# Shaping an antibody Fv against a bacterial DUF2019 protein

The target, a bacterial DUF2019 domain-containing protein: MTIDEIKIAYRMHATAHGKATMTGDYKAANRSHDELVALVPVMRSFGEAGTAALRELTEDADEAVVCWSATHLLASDEGKALGALEPLARKPGPIGFNAKMVIQQWKKGELPLP

The starting Fv: VH: EVQLVESGGGLVQPGGSLRLSCAASGFDISTTYLHWVRQAPGKGLEWVARIAPSTGVTRYADSVKGRFTISADTSKNTAYLQMNSLRAEDTAVYYCSRQQLFFPYALDVWGQGTLVTVSS VL: DIQMTQSPSSLSASVGDRVTITCRASQDDILYVAWYQQKPGKAPKLLIYSDDILPSGVPSRFSGSRSGTDFTLTISSLQPEDFATYYCQQNDGDSVTFGQGTKVEIK

Modelled complex:
Amino acid sequence: MTIDEIKIAYRMHATAHGKATMTGDYKAANRSHDELVALVPVMRSFGEAGTAALRELTEDADEAVVCWSATHLLASDEGKALGALEPLARKPGPIGFNAKMVIQQWKKGELPLP
Amino acid sequence: EVQLVESGGGLVQPGGSLRLSCAASGFDISTTYLHWVRQAPGKGLEWVARIAPSTGVTRYADSVKGRFTISADTSKNTAYLQMNSLRAEDTAVYYCSRQQLFFPYALDVWGQGTLVTVSS
Amino acid sequence: DIQMTQSPSSLSASVGDRVTITCRASQDDILYVAWYQQKPGKAPKLLIYSDDILPSGVPSRFSGSRSGTDFTLTISSLQPEDFATYYCQQNDGDSVTFGQGTKVEIK
């Protein structure tokens, strides 16, 4: 896969995860979760190009894409990642809760990243 | 198919030890949190412990601190609960459960449970 | 630690009745709660997450709501298969706390 194909797949799965989460589609959410987690080692194998792809995704219009990509960016660019997560953490609903818990678990050193 | 299977339960005398296992399939435990939750006969659910296998960080309920140790072996995709200095009040069905990082941030997959009986 | 006080501990109701179960959190923090259904001899099953969202496959007669520190599970028209024990749960990142459980018996 090229880095551009990976970004497209990542955005697609993050969007699908966000929609499934809001509608309670548990099986679809889990499938999208697994696809996103599987993309992280692939993006990491691209080195800085993979990190740059995550940074770009943190600026997406879809808040689910921002939440997922910022979470996976934490280890490589904490400042950019937290800058994207903190506004989300103030929002109600599942995405806001996920962002709050990601920030909390990251600061405690307890966040299970791929 | 996502699955958790507990094993290692049995009858033990007070002061004894047991080691429980939670074998995971269909997902990688290193990307999740794993929990032990117990239920004494006729009683409610009681959280026991959590591990983040990728970091090794653990959390325990006060009732088991110093006596129980949760651990994980990511190469075997398995978590463990070492229970020492067992007491009658530790008698329960012990469930293993998964918490994904994101959705639903709840215990979404449960094993069938394994019975631990602490009795003279 | 956040405590979850659940009531009632048990109830009996007829098929078709509206059933309400309440949990109260000990702190006025921003928390999600989840609800679990447990049938005899079975492991608990996730019934509601994020206060009020139903996983697919959970019947629409179940609903959740929040008012301040009070969280409510409602069964709008009780069915025979809803005989079970229900638990609320919170997770604050350090520990998990369950309510004491509510056993629902069908008359």
């Amino acid at each position: 896969m090229t880095i551009d194909e990976i970004k497209i797949a990542y955005r697609m799965h993050a969007t699908a995860h966000g929609k499934a989460t809001m509608t309670g589609d548990y099986k679809a959410a889990n499938r999208s979760h697994d696809e996103l987690v599987a993309l992280v080692p692939v993006m990491r194998s691209f080195g800085e190009a993979g990190t740059a792809a995550l940074r770009e995704l943190t600026e997406d219009a879809d808040e689910a894409v921002v939440c997922w990509s910022a979470t996976h960016l934490l280890a490589s660019d904490e400042g950019k990642a937290l800058g994207a997560l903190e506004p989300l953490a103030r929002k109600p609903g599942p995405i806001g809760f996920n962002a709050k818990m990601v920030i909390q678990q990251w600061k405690k050193g307890e966040l299970p990243l791929p | 198919e996502v699955q958790l299977v507990e094993s290692g339960g049995g009858l033990v005398q007070p002061g004894g030890s047991l080691r429980l296992s939670c074998a995971a399939s269909g997902f990688d435990i290193s990307t999740t949190y794993l929990h032990w939750v117990r239920q004494a006969p006729g009683k409610g659910l009681e959280w026991v412990a959590r591990i983040a296998p990728s970091t090794g960080v653990t959390r325990y309920a006060d009732s088991v601190k110093g006596r129980f140790t949760i651990s994980a072996d990511t190469s075997k995709n398995t978590a463990y609960l070492q229970m020492n200095s067992l007491r009658a009040e530790d008698t329960a069905v012990y469930y293993c459960s998964r918490q994904q990082l994101f959705f639903p941030y709840a215990l979404d997959v449960w094993g069938q449970g394994t019975l631990v009986t602490v009795s003279s | 630690d956040i405590q979850m006080t659940q009531s009632p501990s048990s109830l009996s109701a007829s098929v078709g009745d509206r059933v309400t179960i309440t949990c109260r959190a000990s702190q006025d923090d921003i928390l999600y709660v989840a609800w679990y259904q447990q049938k005899p001899g079975k492991a608990p099953k996730l019934l509601i997450y994020s206060d009020d969202i139903l996983p697919s496959g959970v019947p629409s007669r179940f609903s959740g709501s929040r008012s301040g520190t009070d969280f409510t599970l409602t069964i709008s028209s009780l069915q025979p298969e809803d005989f079970a024990t229900y638990y609320c749960q919170q997770n604050d990142g350090d520990s998990v706390t369950f309510g004491q459980g509510t056993k629902v018996e069908i008359k």

The site spans helical stretches of the target within H17–V37, C67–T71 and P94–K108, along with neighbouring loops and the G109–P114 tail. Binder residues are marked VH or VL and numbered sequentially along each chain; unmarked residues belong to the target. All structures and binding outcomes here come from computation, not measurement.

## 1. VH R50→I and VH D108→Q

Is this pair enhancing, neutral or detrimental to affinity?

Prediction: Strongly detrimental.

VH R50 forms a salt bridge with E110, which isoleucine cannot replace. VH Q108 trades contact with Y26 for a hydrogen bond to N30, while VH F102 and VH F103 lose touch with H17 and T21, respectively. The broken charge pair plausibly contributes. The starting design remains the running best.

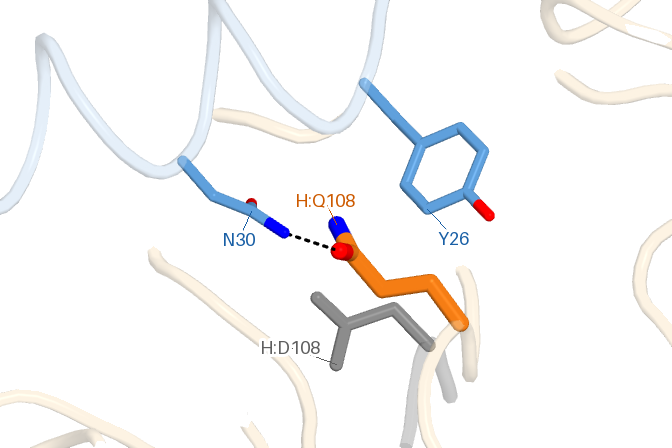
VH D108→Q near target Y26 and N30, with the old side chain gray, the new one orange and target residues blue. Dashes in these pictures mark polar contacts in a single prediction; the description keeps to bonds found in a majority of the models.

## 2. VH R59→Y and VL Y49→R

What do these substitutions do to affinity?

Prediction: They reduce it.

VH Y59 gives up a salt bridge to E110, but escapes the like charge of K108 and hydrogen-bonds to both. Framework residue VL Y49 hydrogen-bonds to the T21 backbone and rests against G24; arginine finds no lasting partner. Either loss could be responsible, and neither substitution is kept.

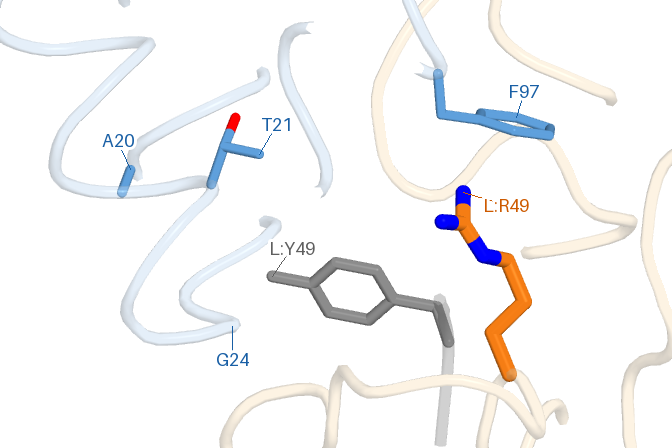
VL Y49→R near target A20, T21, G24 and F97.

## 3. VH T32→I and VL D94→I

Does this variant bind more tightly than the running best?

Prediction: No, binding is essentially unchanged.

VH position 32 only grazes P112 with either side chain. VL I94 forfeits the aspartate's salt bridge to K108, suggesting that this charge pair adds little. The running best stands.

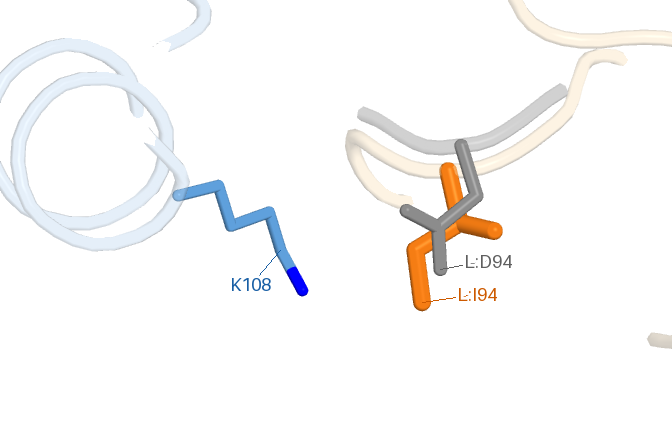
VL D94→I beside target K108.

## 4. VH S54→G and VL G93→T

How would you classify this pair's effect on affinity?

Prediction: Detrimental.

VH G54 loses the serine's faint contact with the target's tail. In CDR-L3, backbone hydrogen bonds from VL G93 to Q105 and from VL D92 to Q104 disappear, and the threonine merely brushes the helix, perhaps too little compensation. Both substitutions are dropped.

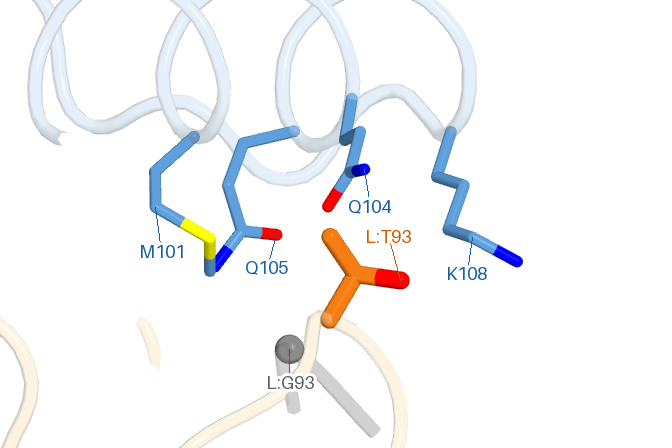
VL G93→T near target M101, Q104, Q105 and K108.

## 5. VH R50→E and VH L101→N

What happens to affinity here?

Prediction: It falls.

Glutamate at VH 50 cannot pair with the equally negative E110. VH N101 hydrogen-bonds to the P112 backbone but gives up the leucine's nonpolar contact with L111. Both changes plausibly suit the tail less well, and neither is kept.

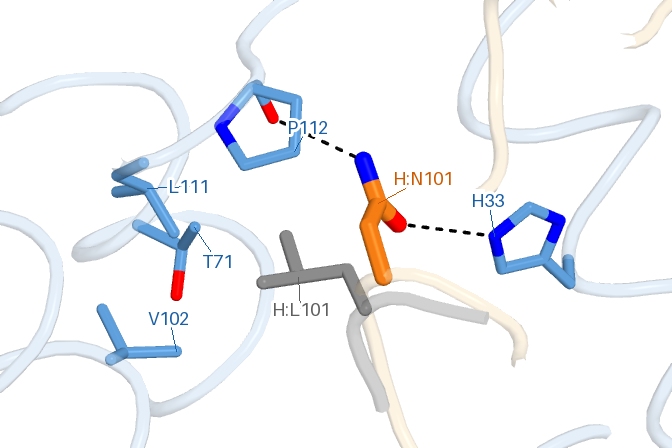
VH L101→N among target H33, T71, V102, L111 and P112.

## 6. VH F102→L and VL N91→L

Is binding tighter than in the running best?

Prediction: No, it is about the same.

VH F102, in CDR-H3, nestles among H17, C67, W68, T71, N98 and V102. The smaller leucine loses H17 and T71 but keeps the rest, so an aromatic ring seems optional. VL position 91 stays marginal, skimming F97. The running best is unchanged.

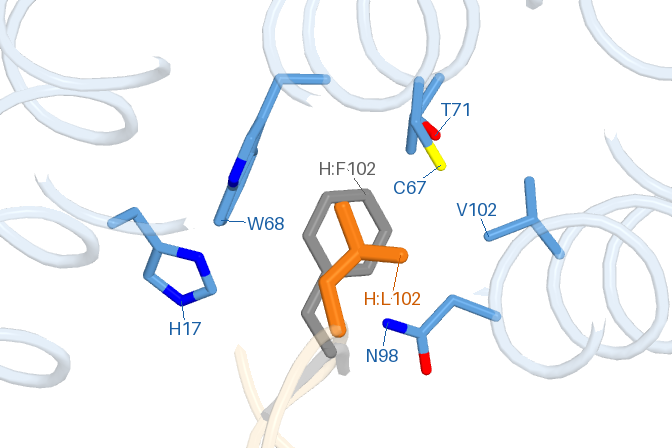
VH F102→L among target H17, C67, W68, T71, N98 and V102.

## 7. VL P55→L and VL G93→F

Enhancing, neutral or detrimental for affinity?

Prediction: Neutral.

VL L55 loosens the proline's contact with Y26. The CDR-L3 backbone bonds to Q104 and Q105 vanish, as in variant 4, but phenylalanine lies against F97, M101 and Q104. That packing may repay what threonine could not. Neither substitution carries forward.

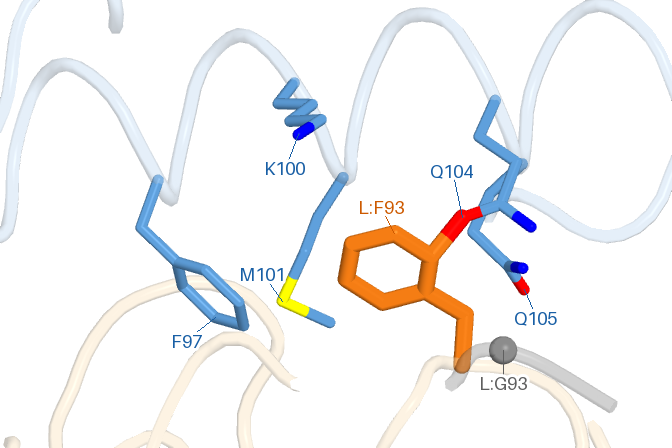
VL G93→F near target F97, K100, M101, Q104 and Q105.

## 8. VH Y33→L and VL Y32→I

What does replacing these tyrosines do to affinity?

Prediction: It leaves it about where it was.

VH L33 loses the hydrogen bond to Q105 and the contact with P112. VL I32 keeps F97 but loses the bond to target G93's backbone. Even the VH R50 salt bridge goes. New packing appears elsewhere, including VH T55 against P112, but the contacts do not readily explain this tolerance. Both tyrosines stay.

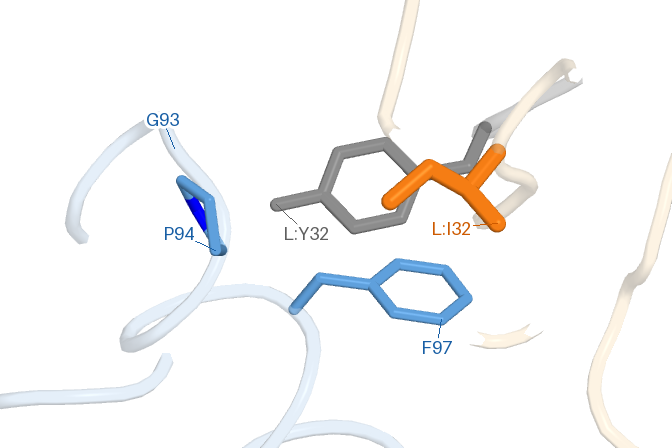
VL Y32→I near target G93, P94 and F97.

## 9. VH Q100→R and VH F103→Q

Does this variant hold the target more tightly than the running best?

Prediction: Yes, it binds more tightly.

VH Q100 hydrogen-bonds to H33. The longer, positive arginine still leans on H33, while hydrogen-bonding to N30 and forming a salt bridge with D34. VH Q103 leaves Y26 and A29, keeps T21, reaches P94 and bonds through its backbone to N98. These polar partners probably suit both residues, though their shares cannot be separated. This becomes the running best.

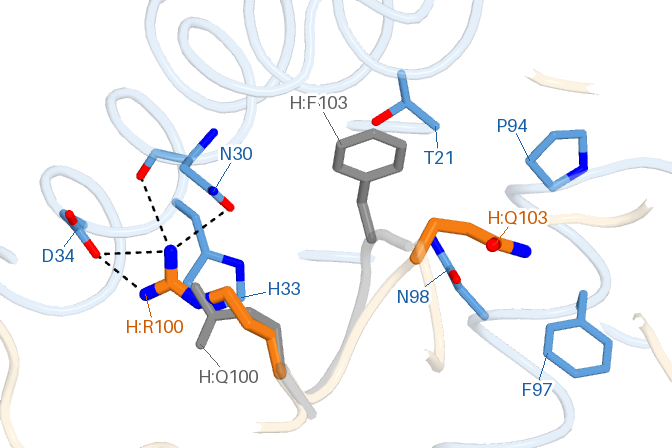
VH F103→Q and VH Q100→R near target T21, N30, H33, D34, P94, F97 and N98.

## 10. VH T31→V and VH Y105→F

Which way does this pair move affinity, if at all?

Prediction: It enhances it.

Each substitution removes a hydroxyl. VH V31 keeps V37 and adds P114, both nonpolar. VH F105 retains M101 and shifts from F97 toward Q105. Neither hydroxyl was hydrogen-bonding to the target, so shedding them may make burial cheaper. Both carry forward.

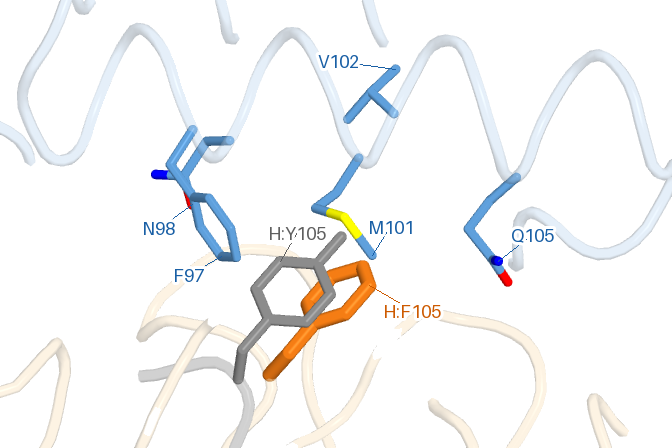
VH Y105→F near target F97, N98, M101, V102 and Q105.

## 11. VH Y33→N and VH F102→L

What is the effect on affinity?

Prediction: It is reduced.

VH N33 still touches P112 but no longer bonds to Q105, nor does the VL G93 backbone. VH L102 loses T71 and adds a backbone bond to N98. That leucine was tolerated in variant 6, which casts suspicion on the asparagine, although the background now differs. Neither is kept.

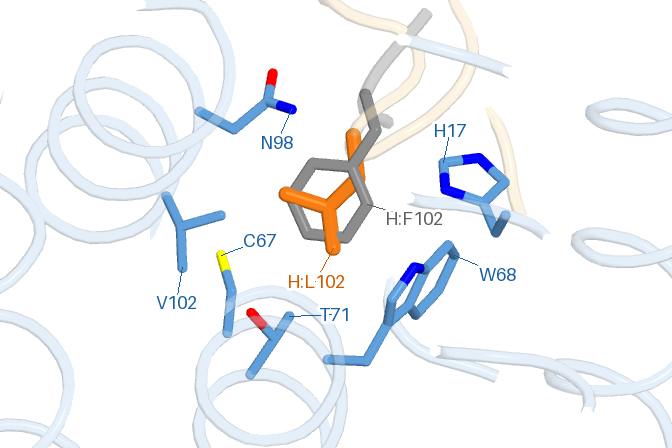
VH F102→L among target H17, C67, W68, T71, N98 and V102.

## 12. VH V57→A and VH A106→T

Does this variant outbind the running best?

Prediction: Yes, binding is tighter.

VH A57 touches E110 as valine did, and VH position 106 has no lasting target contact before or after. Elsewhere, VH Y33 gains a hydrogen bond to the E110 backbone and VL Y49 regains contact with G24. The benefit may be indirect, through how the loops settle. This is the new running best.

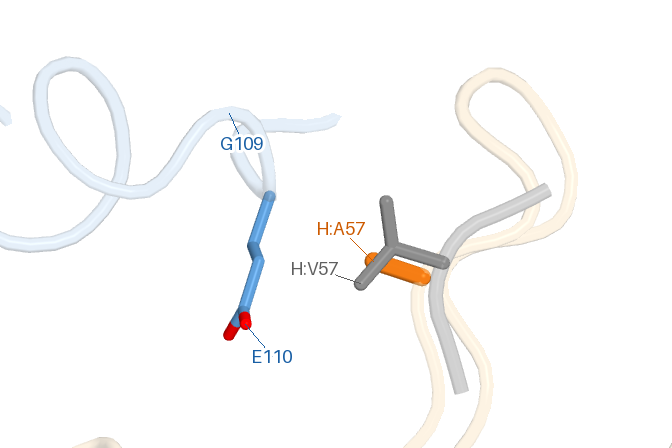
VH V57→A beside target G109 and E110.

## 13. VH Y33→K and VL Y32→W

Would you call this pair enhancing, neutral or detrimental?

Prediction: Detrimental to affinity.

VH K33 keeps the Q105 bond and P112 contact but loses the E110 backbone bond, and VH R50 stops hydrogen-bonding to Q105. VL W32 retains F97 but loses target G93. As variant 8 tolerates losing both tyrosines, the incoming charge or bulk may be the problem. Both substitutions are discarded.

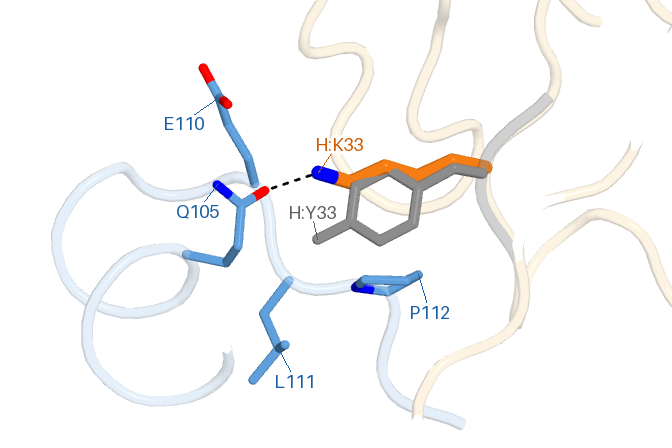
VH Y33→K near target Q105, E110, L111 and P112.

## 14. VH F105→T and VL Y32→K

What do these two do to affinity?

Prediction: They leave it essentially alone.

VH F105 by now spans F97, M101 and Q105; threonine reaches only F97. VL K32 also keeps F97 while losing target G93. The contacts do not show why these losses cost so little. The running best holds.

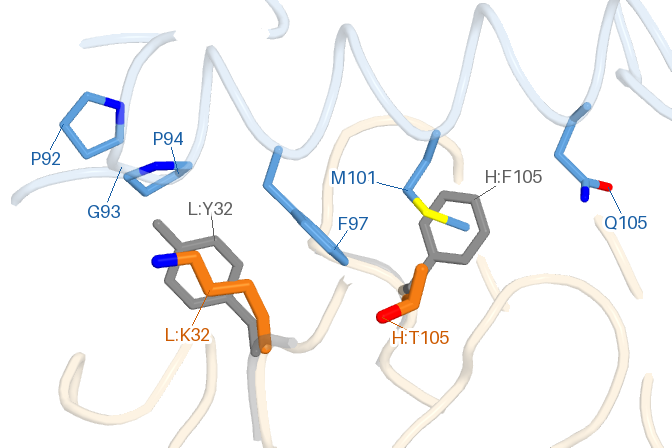
VL Y32→K and VH F105→T near target P92, G93, P94, F97, M101 and Q105.

## 15. VH D108→F and VL I30→L

Is this variant tighter than the running best?

Prediction: No, binding is much the same.

VH D108 now only grazes N30, whereas phenylalanine settles against Y26. VL position 30 skims F97 and K100 with either side chain. The added aromatic contact brings no evident gain, and neither substitution is kept.

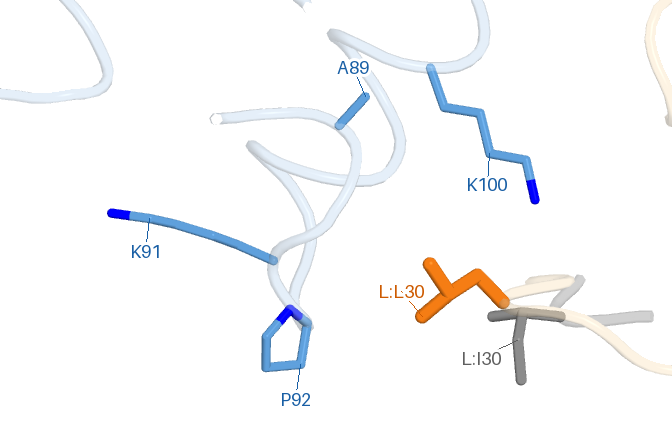
VL I30→L near target A89, K91, P92 and K100.

## The resulting design

The overall best is variant 12: VH: EVQLVESGGGLVQPGGSLRLSCAASGFDISVTYLHWVRQAPGKGLEWVARIAPSTGATRYADSVKGRFTISADTSKNTAYLQMNSLRAEDTAVYYCSRQRLFQPFTLDVWGQGTLVTVSS VL: DIQMTQSPSSLSASVGDRVTITCRASQDDILYVAWYQQKPGKAPKLLIYSDDILPSGVPSRFSGSRSGTDFTLTISSLQPEDFATYYCQQNDGDSVTFGQGTKVEIK

It carries VH T31→V, V57→A, Q100→R, F103→Q, Y105→F and A106→T. It is predicted to bind far better than the starting design, with a confidently modelled interface.

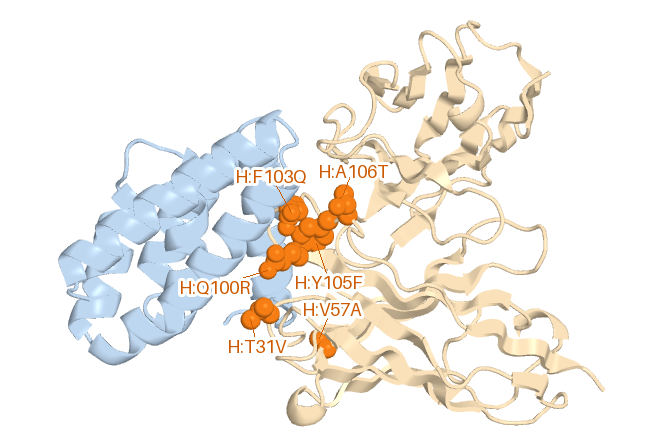
The final complex, with the target pale blue, the binder pale orange and side chains that differ from the start as orange spheres.

## What this target wants

Every substitution comes paired, so individual preferences remain inferences. The predictions favor positive charge facing the target's acids: VH R100 at D34, and VH R50 and VH R59 at E110. They favor nonpolar side chains at VH 31 by V37 and P114, VH 101 by L111 and P112, and VH 102 by W68 and V102. Polar VH Q103, which finally hydrogen-bonds to N30, and small VH A57 with VH T106 also belong to favored pairs. Phenylalanine suits VH 105, though threonine is tolerated.

Tyrosine is the safest choice at VH 33 and VL 49, where it bonds to the target's backbone. The predictions discourage replacing VH R50, putting asparagine or lysine at VH 33, and losing the CDR-L3 backbone bonds without compensating packing.